# Nanobody substitutions against an Aquabacterium DUF3297 domain-containing protein

Target, a DUF3297 domain-containing protein from Aquabacterium: MSDNHAERPALPDHLAVDPRSPHHDRTVLAHDIGIRFNDKERHDVEEYCISEGWVKVAAGKTVDRKGRPLLIKLKGKVEVFYR

Starting nanobody, numbered sequentially along the chain: QVQLVESGGGPVEAGGSLRLSCAASGRTSDILVMAWFRQAPGKEREFLSVLNWASGRTSIADSVKGRFTMSRDPAKITVYLQMNGLKPEDTAVYYCAAIINGLSFDPSDESKYDDWGQGTQVTVSS

Predicted structure:
Amino acid sequence: MSDNHAERPALPDHLAVDPRSPHHDRTVLAHDIGIRFNDKERHDVEEYCISEGWVKVAAGKTVDRKGRPLLIKLKGKVEVFYR
Amino acid sequence: QVQLVESGGGPVEAGGSLRLSCAASGRTSDILVMAWFRQAPGKEREFLSVLNWASGRTSIADSVKGRFTMSRDPAKITVYLQMNGLKPEDTAVYYCAAIINGLSFDPSDESKYDDWGQGTQVTVSS
């Protein structure tokens, strides 16, 4: 029996929701994560990197041919936290 | 993929109460969030409530705050919507939805929900 959710892992420097990304981490993603970009919380983030200072966000409703959202990279200050 | 099945809808008199259920099956270990939406005839789908699966915390839309509450049974992988003080304008199809892949999402953004139930009809008569 696992209680992974009771013991929150350290938030990684780089995290992606895309399961094909090497930065995908289901254990971390199971938690309630907040992201601030340039001091304002964003709710459209698909991937972040703190040390490199960027987030990737969906470009509106645009999707690729496999139904995945097209992403744009925004450079700036990234802060992440557990809620 | 997660399969979601709503139940507990039906006719009810104004001022009455109903409790809706949504049972999840399939790859339920992937669930991050479960939520309730509704769609009245001729209207856009409306966000009602969300539950974060890891924490159990819930949030409810202002339009139904004080009348509707969301809860869960983690053993059954089921969420509930308790609806009190029902009014004719609550008549709608009620939908359960789940997020499997999400990071810092706006719970009212229906485009973020990966899996949806087929809905259960609630009809409130005056």

All structures and effects on binding described here came from computational prediction, not from laboratory measurement.

## Ser104→Ile

Ser104→Ile left the nanobody a much weaker predicted binder than the starting design, which remained the baseline. In CDR3, Ser104 had rested against target Ile35 and hydrogen-bonded to the backbone of target Arg42. The candidate could not be placed reliably on the target, perhaps because a branched side chain needed more room than the site offered.

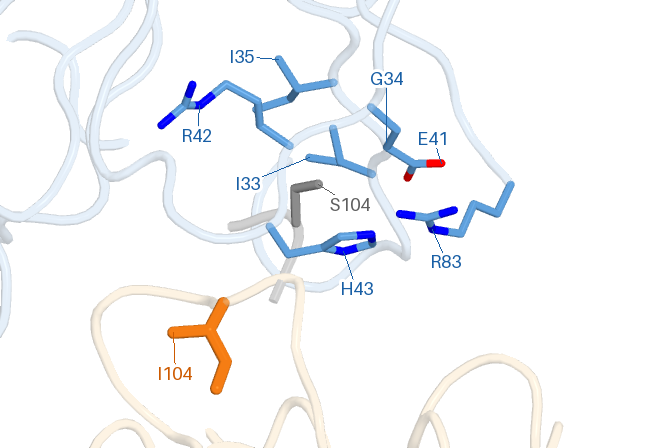
Ser104→Ile overlaid on the baseline pose, with the old side chain gray, the new one orange and target residues, including Ile35 and Arg42, blue. Only one of the repeated predictions is pictured each time, with dashes for its possible hydrogen bonds; the text counts only contacts that most of the models share.

## Val33→Ala + Ala54→Gly + Ser104→Ala

This combination seemed to enhance predicted affinity greatly and became the baseline. Ala104 lay against target Ile33, Gly34 and Ile35, and its backbone hydrogen-bonded to target His43. In CDR2, Gly54 exchanged alanine's packing on target Ala30 and His31 for a main-chain hydrogen bond with Ala30. Binder position 33 made no consistent contact either way.

Elsewhere, binder Leu32, Asn52 and Arg57 reached target Arg26, His31 and His5 respectively, while Arg57 lost its hydrogen bond to the backbone of target Arg83. Smaller side chains may have let the loops sit closer, but no single substitution could be credited.

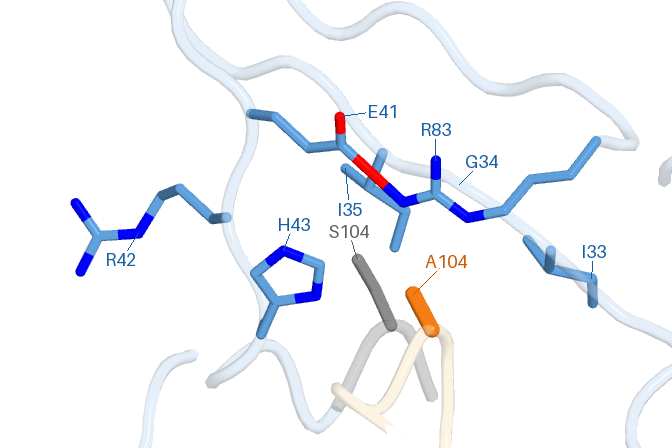
Ser104→Ala beside target Ile33, Gly34, Ile35 and His43.

## Ser29→Gly

Predicted binding with Ser29→Gly held about level, and the baseline was kept. Both serine and glycine at this CDR1 position only grazed target Arg26, so the side chain probably contributed little.

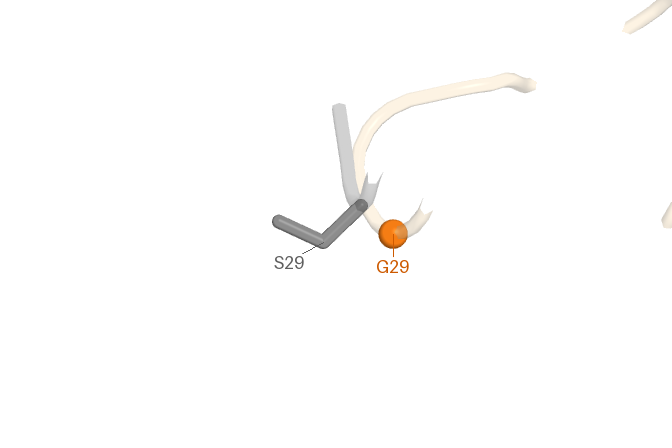
Ser29→Gly, with no target residue near enough to be drawn.

## Leu32→Phe + Arg57→Glu + Asn101→Gly

In this variant, the binder's modelled hold was far weaker, and the baseline stood. Leu32 of CDR1 had packed against target helix residues Arg26, Leu29 and Ala30. Binder Arg57 had touched target His5 and the like-charged Arg8, while Asn101 had been peripheral. Phenylalanine may have crowded the helix, but without a dependable pose the cause stayed open.

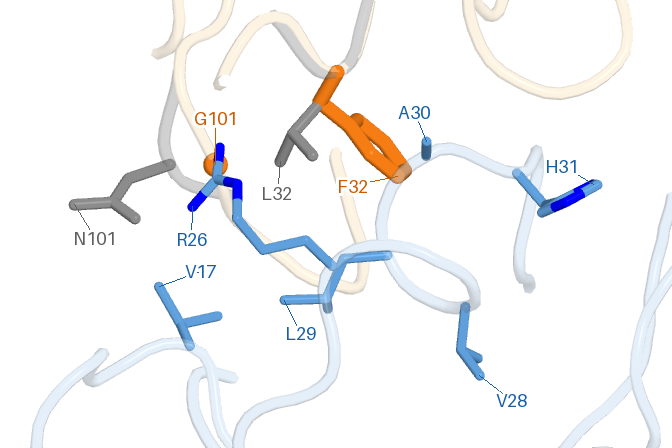
Leu32→Phe and Asn101→Gly overlaid on the baseline pose near target Val17, Arg26, Leu29 and Ala30.

## Ser55→Arg + Asp106→Arg

With Ser55→Arg + Asp106→Arg, the result was a tighter predicted binder, which became the baseline. Ser55 had only skimmed the target, whereas Arg55 packed against target Arg8 and His31. Arg106 contacted target His43, as aspartate had.

Binder Arg57 left target His5 and Arg8, formed a salt bridge with target Asp32 and packed against Arg83, while binder Leu103 lost touch with target Tyr48. The longer reach at 55 and the new charge pairing may have helped, though the two substitutions were not separated.

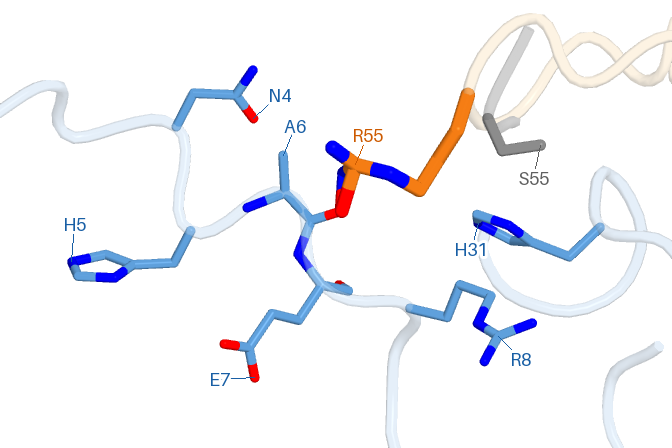
Ser55→Arg beside target His5, Arg8 and His31.

## Gly54→Phe + Gly102→Met + Arg106→Thr

These substitutions left the nanobody a far weaker predicted binder, and none was kept. Gly54 had hydrogen-bonded to target Ala30, Gly102 had brushed target Val17 and Leu29, and Arg106 had rested on target His43. No reliable complex emerged. Large side chains in place of the glycines could have obstructed a close approach or altered the loops.

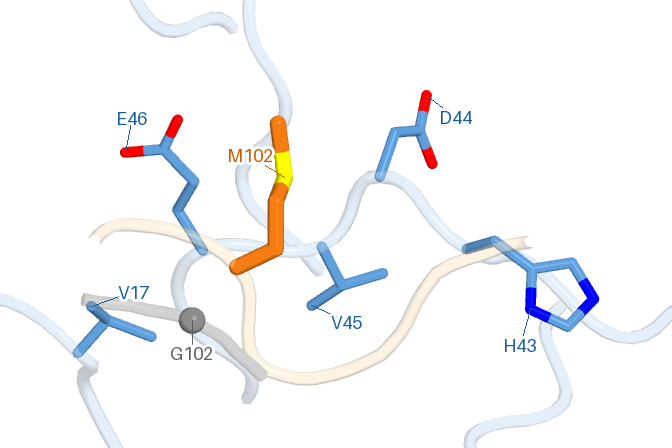
Gly102→Met with target Val17, His43, Val45 and Glu46.

## Asn52→Gly + Arg55→Trp + Ile100→Tyr

This candidate seemed to diminish predicted affinity sharply and was set aside. Binder Asn52 had packed on target His31 and Asp32, Arg55 on target Arg8 and His31, and the Ile100 backbone had hydrogen-bonded to target Arg26. Glycine removed a contacting side chain while the aromatics added bulk, but the uncertain pose could not show which mattered.

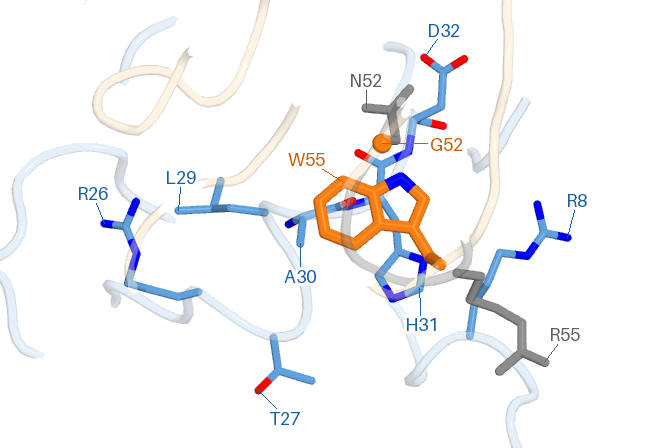
Arg55→Trp and Asn52→Gly overlaid on the baseline pose near target Arg8, His31 and Asp32.

## Gly54→Ile + Ala104→Ser

Computed binding with Gly54→Ile + Ala104→Ser worsened greatly, so the baseline stayed. Gly54 had met the backbone of target Ala30, and Ala104 had sat against target Gly34 and Ile35 while hydrogen-bonding to His43. The candidate found no convincing pose. Serine had been compatible with the starting complex, making isoleucine's bulk the likelier problem, though this was not isolated.

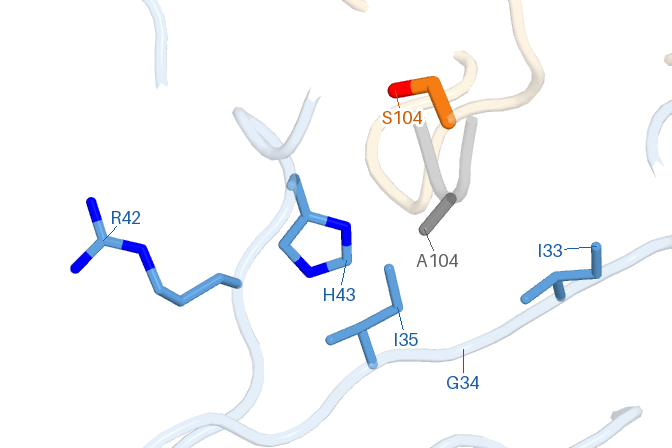
Ala104→Ser overlaid on the baseline pose beside target Gly34, Ile35 and His43.

## Leu32→Lys + Arg106→Lys

In the double lysine variant, the predicted hold was much weaker, and the baseline was retained. No trustworthy pose was obtained. Arg106→Lys preserved the charge of the residue facing target His43, whereas Leu32→Lys introduced a charge where leucine had met target Leu29, Ala30 and the positive Arg26. The latter looked the more disruptive substitution, on chemical grounds alone.

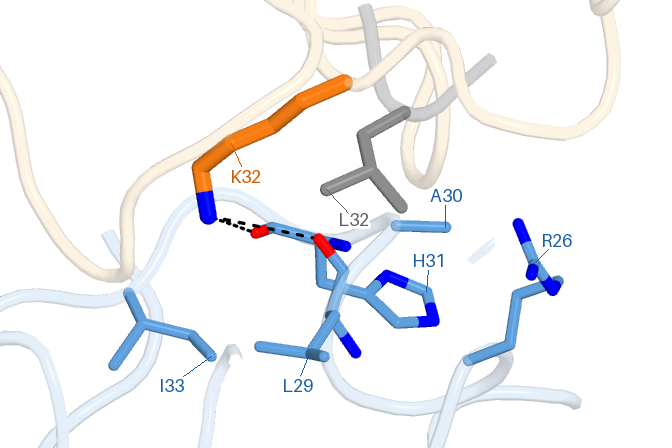
Leu32→Lys with target Arg26, Leu29 and Ala30.

## Asn52→Phe

Asn52→Phe gave a tighter predicted binder and was carried forward as the baseline. Phenylalanine packed on the same target loop residues as asparagine, His31 and Asp32, so new partners did not explain the gain. Its broad ring probably covered them more fully.

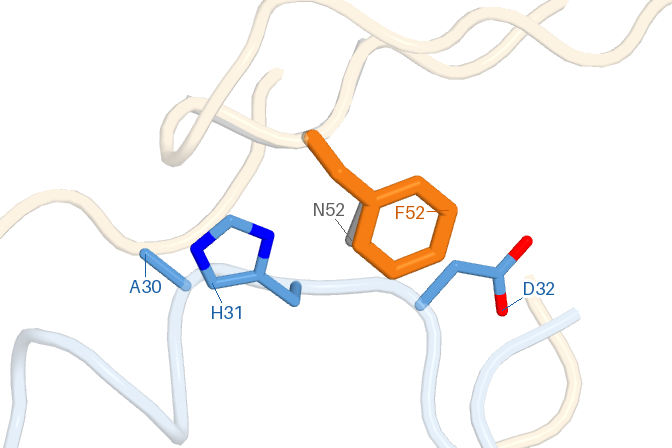
Asn52→Phe beside target Ala30, His31 and Asp32.

## Leu32→Ile + Arg57→Ser

This pair left the nanobody about as good a predicted binder, and the baseline did not change. Binder Ile32 kept target Leu29 and Ala30 but lost Arg26. Ser57 gave up both the salt bridge with target Asp32 and the packing on Arg83. Unless the substitutions offset each other, these contacts were dispensable, as solvent-exposed charge pairs often are.

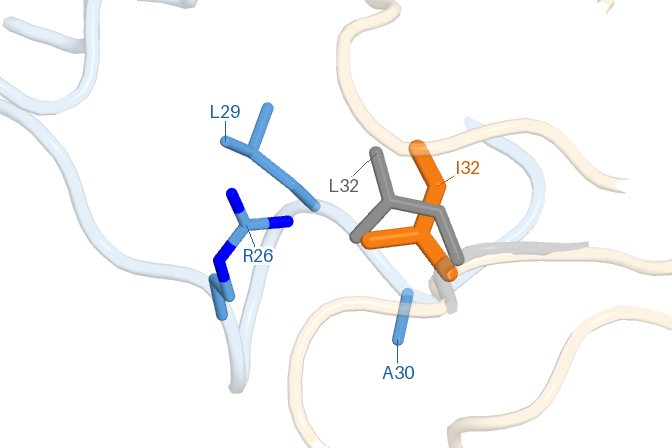
Leu32→Ile against target Arg26, Leu29 and Ala30.

## Leu32→Trp + Arg57→Lys + Leu103→Pro

These substitutions seemed to diminish modelled affinity severely and were dropped. The binder adopted a different pose. Leu103 had nestled among target Val17, Leu29, Ile33, Ile35 and Val45, but Pro103 touched His24 instead. Binder Trp32 kept target Arg26 and Leu29 but lost Ala30, and Lys57 lay on target His31, without the salt bridge. Losing the hydrophobic anchor at 103 plausibly contributed to the shift.

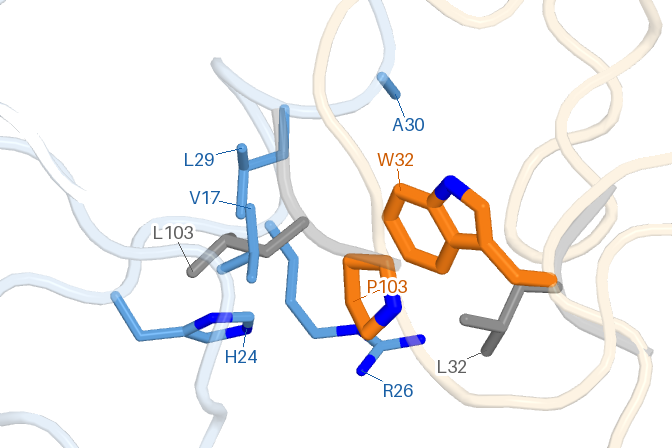
Leu103→Pro and Leu32→Trp near target Val17, His24, Arg26 and Leu29, with the old binder overlaid on the new pose.

## Ile100→Ser + Asn101→Ile + Gly102→Leu

Predicted binding with this CDR3 combination worsened greatly, leaving the baseline in place. Ser100 kept the backbone hydrogen bond to target Arg26. The formerly peripheral positions engaged, with Ile101 packing on target Val17 and Leu29, and Leu102 touching His31 and making a main-chain hydrogen bond with Leu29. Binder Arg106 also gained a hydrogen bond to target His43.

However, binder Leu32 lost target Arg26 and Leu29, and binder Trp53 lost its main-chain hydrogen bond with target Ala30. The bulkier CDR3 apparently displaced the other loops from the helix.

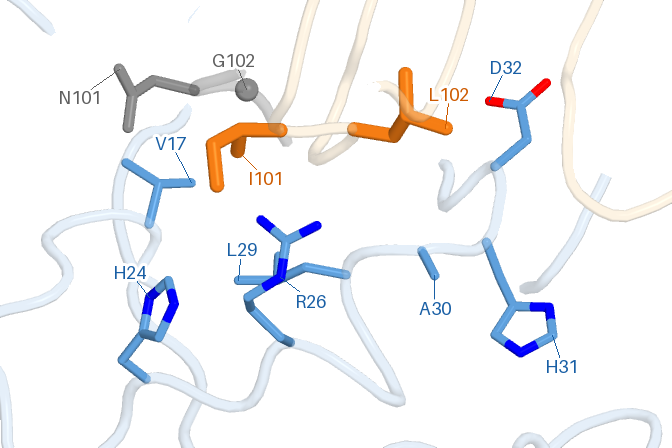
Asn101→Ile and Gly102→Leu near target Val17, Leu29 and His31.

## Gly102→Leu + Leu103→Ile

In this variant, the expected hold on the target was weaker, and the baseline stood. Leu102 only brushed target Val17. Ile103 retained most of leucine's partners, lost target Val45 and added Leu15, Glu46 and Tyr48. Meanwhile, binder Ala104 lost target Gly34 and its hydrogen bond to His43, suggesting that the wider contact came at the cost of the loop's seating.

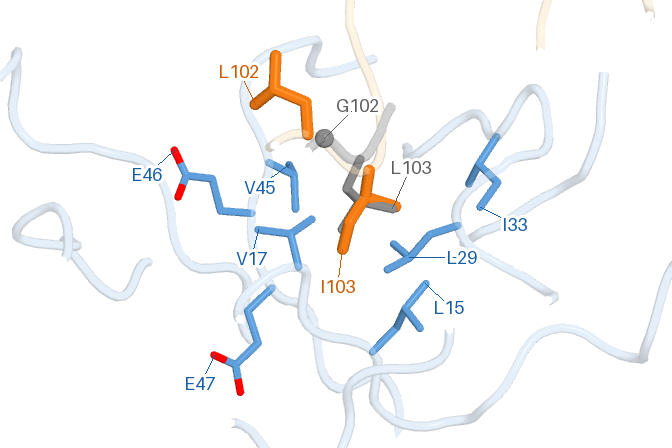
Leu103→Ile and Gly102→Leu with target Leu15, Val17, Ile33, Val45 and Glu46.

## Trp53→Ile + Leu103→Trp

Trp53→Ile + Leu103→Trp produced a far looser predicted binder and was not adopted. Ile53 lost the main-chain hydrogen bond with target Ala30 and scarcely reached it. Trp103 packed on target Leu15, Val17, Leu29, Glu46 and Tyr48 and hydrogen-bonded to the Val45 backbone, but left Ile33 and Ile35. Binder Ala104 again lost target Gly34 and the His43 hydrogen bond. Disturbance of either loop could have accounted for the decline.

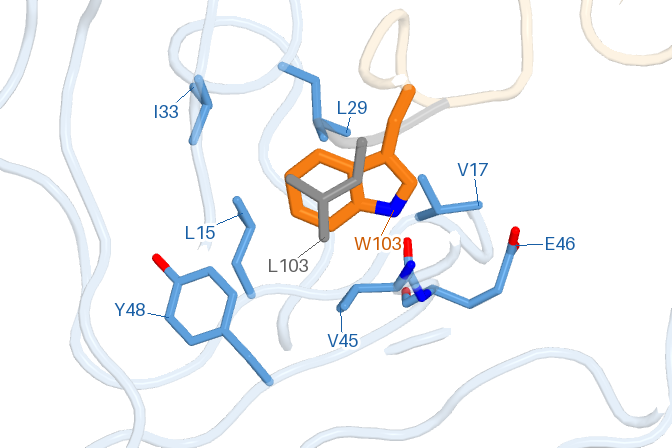
Leu103→Trp among target Leu15, Val17, Leu29, Val45 and Tyr48.

## Ala104→Phe

Ala104→Phe left the nanobody a much weaker predicted binder, and alanine was retained. The ring entered the target's hydrophobic patch, touching Leu15, Val17, Leu29, Ile33, Ile35, Val45, Glu46 and Tyr48. Binder Leu103 lost target Ile33, Ile35 and Val45, and the backbone hydrogen bond from position 104 to target His43 disappeared. Phenylalanine apparently competed with its own neighbor for the site.

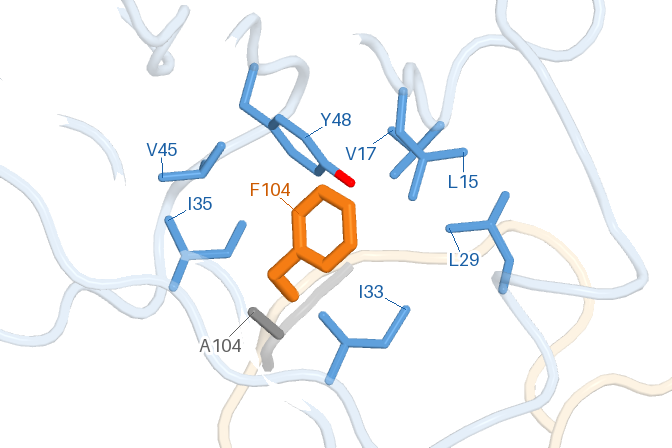
Ala104→Phe among target Val17, Leu29, Ile33, Ile35, Val45 and Tyr48.

## Phe52→Ser

Phe52→Ser seemed to diminish predicted affinity greatly, so phenylalanine stayed. Where the ring had covered target His31 and Asp32, serine only grazed Ala30 and Asp32. Together with the earlier asparagine comparison, this suggested that the position needed enough surface to cover the target loop.

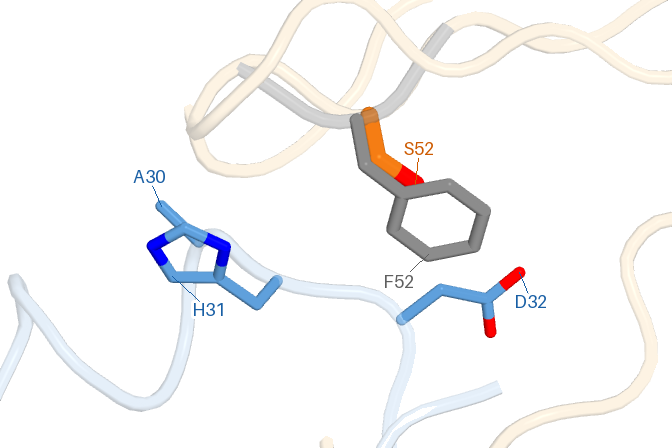
Phe52→Ser beside target Ala30, His31 and Asp32.

## The resulting design

The best design carried Val33→Ala + Asn52→Phe + Ala54→Gly + Ser55→Arg + Ser104→Ala + Asp106→Arg. It was predicted to bind far better than the starting nanobody, with a confidently modelled interface.

Final sequence: QVQLVESGGGPVEAGGSLRLSCAASGRTSDILAMAWFRQAPGKEREFLSVLFWGRGRTSIADSVKGRFTMSRDPAKITVYLQMNGLKPEDTAVYYCAAIINGLAFRPSDESKYDDWGQGTQVTVSS

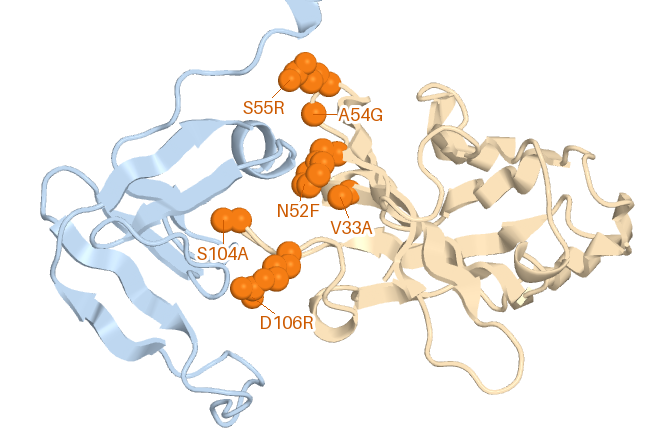
The whole final complex, with the target pale blue, the binder pale orange and side chains that differ from the start shown as orange spheres.

## What the predictions favored against this target

In CDR3, the predictions favored leucine at 103, filling the patch formed by target Val17, Leu29, Ile33, Ile35 and Val45. Beside it they favored a small residue, with Ala104 lying along the target strand and its backbone bonded to His43. Isoleucine and phenylalanine at 104 each did much worse as single substitutions.

Along the target helix, they favored aliphatic leucine or isoleucine at binder position 32, backbone hydrogen bonds from binder Asp30 and Ile100 to target Arg26, and main-chain bonds from Trp53 and Gly54 to target Ala30. Phenylalanine at 52, covering target His31 and Asp32, was the one gain traced to a single substitution. Arginines at 55 and 106 were favored as a pair, while the Ser29 side chain and the Arg57 salt bridge appeared dispensable.

The predictions disfavored serine at 52 and, with evidence only from combinations, bulk at 54 and 102, aromatics or lysine at 32, and replacements for Leu103. Extra hydrophobic contact repeatedly failed to pay when established backbone hydrogen bonds were lost along with it.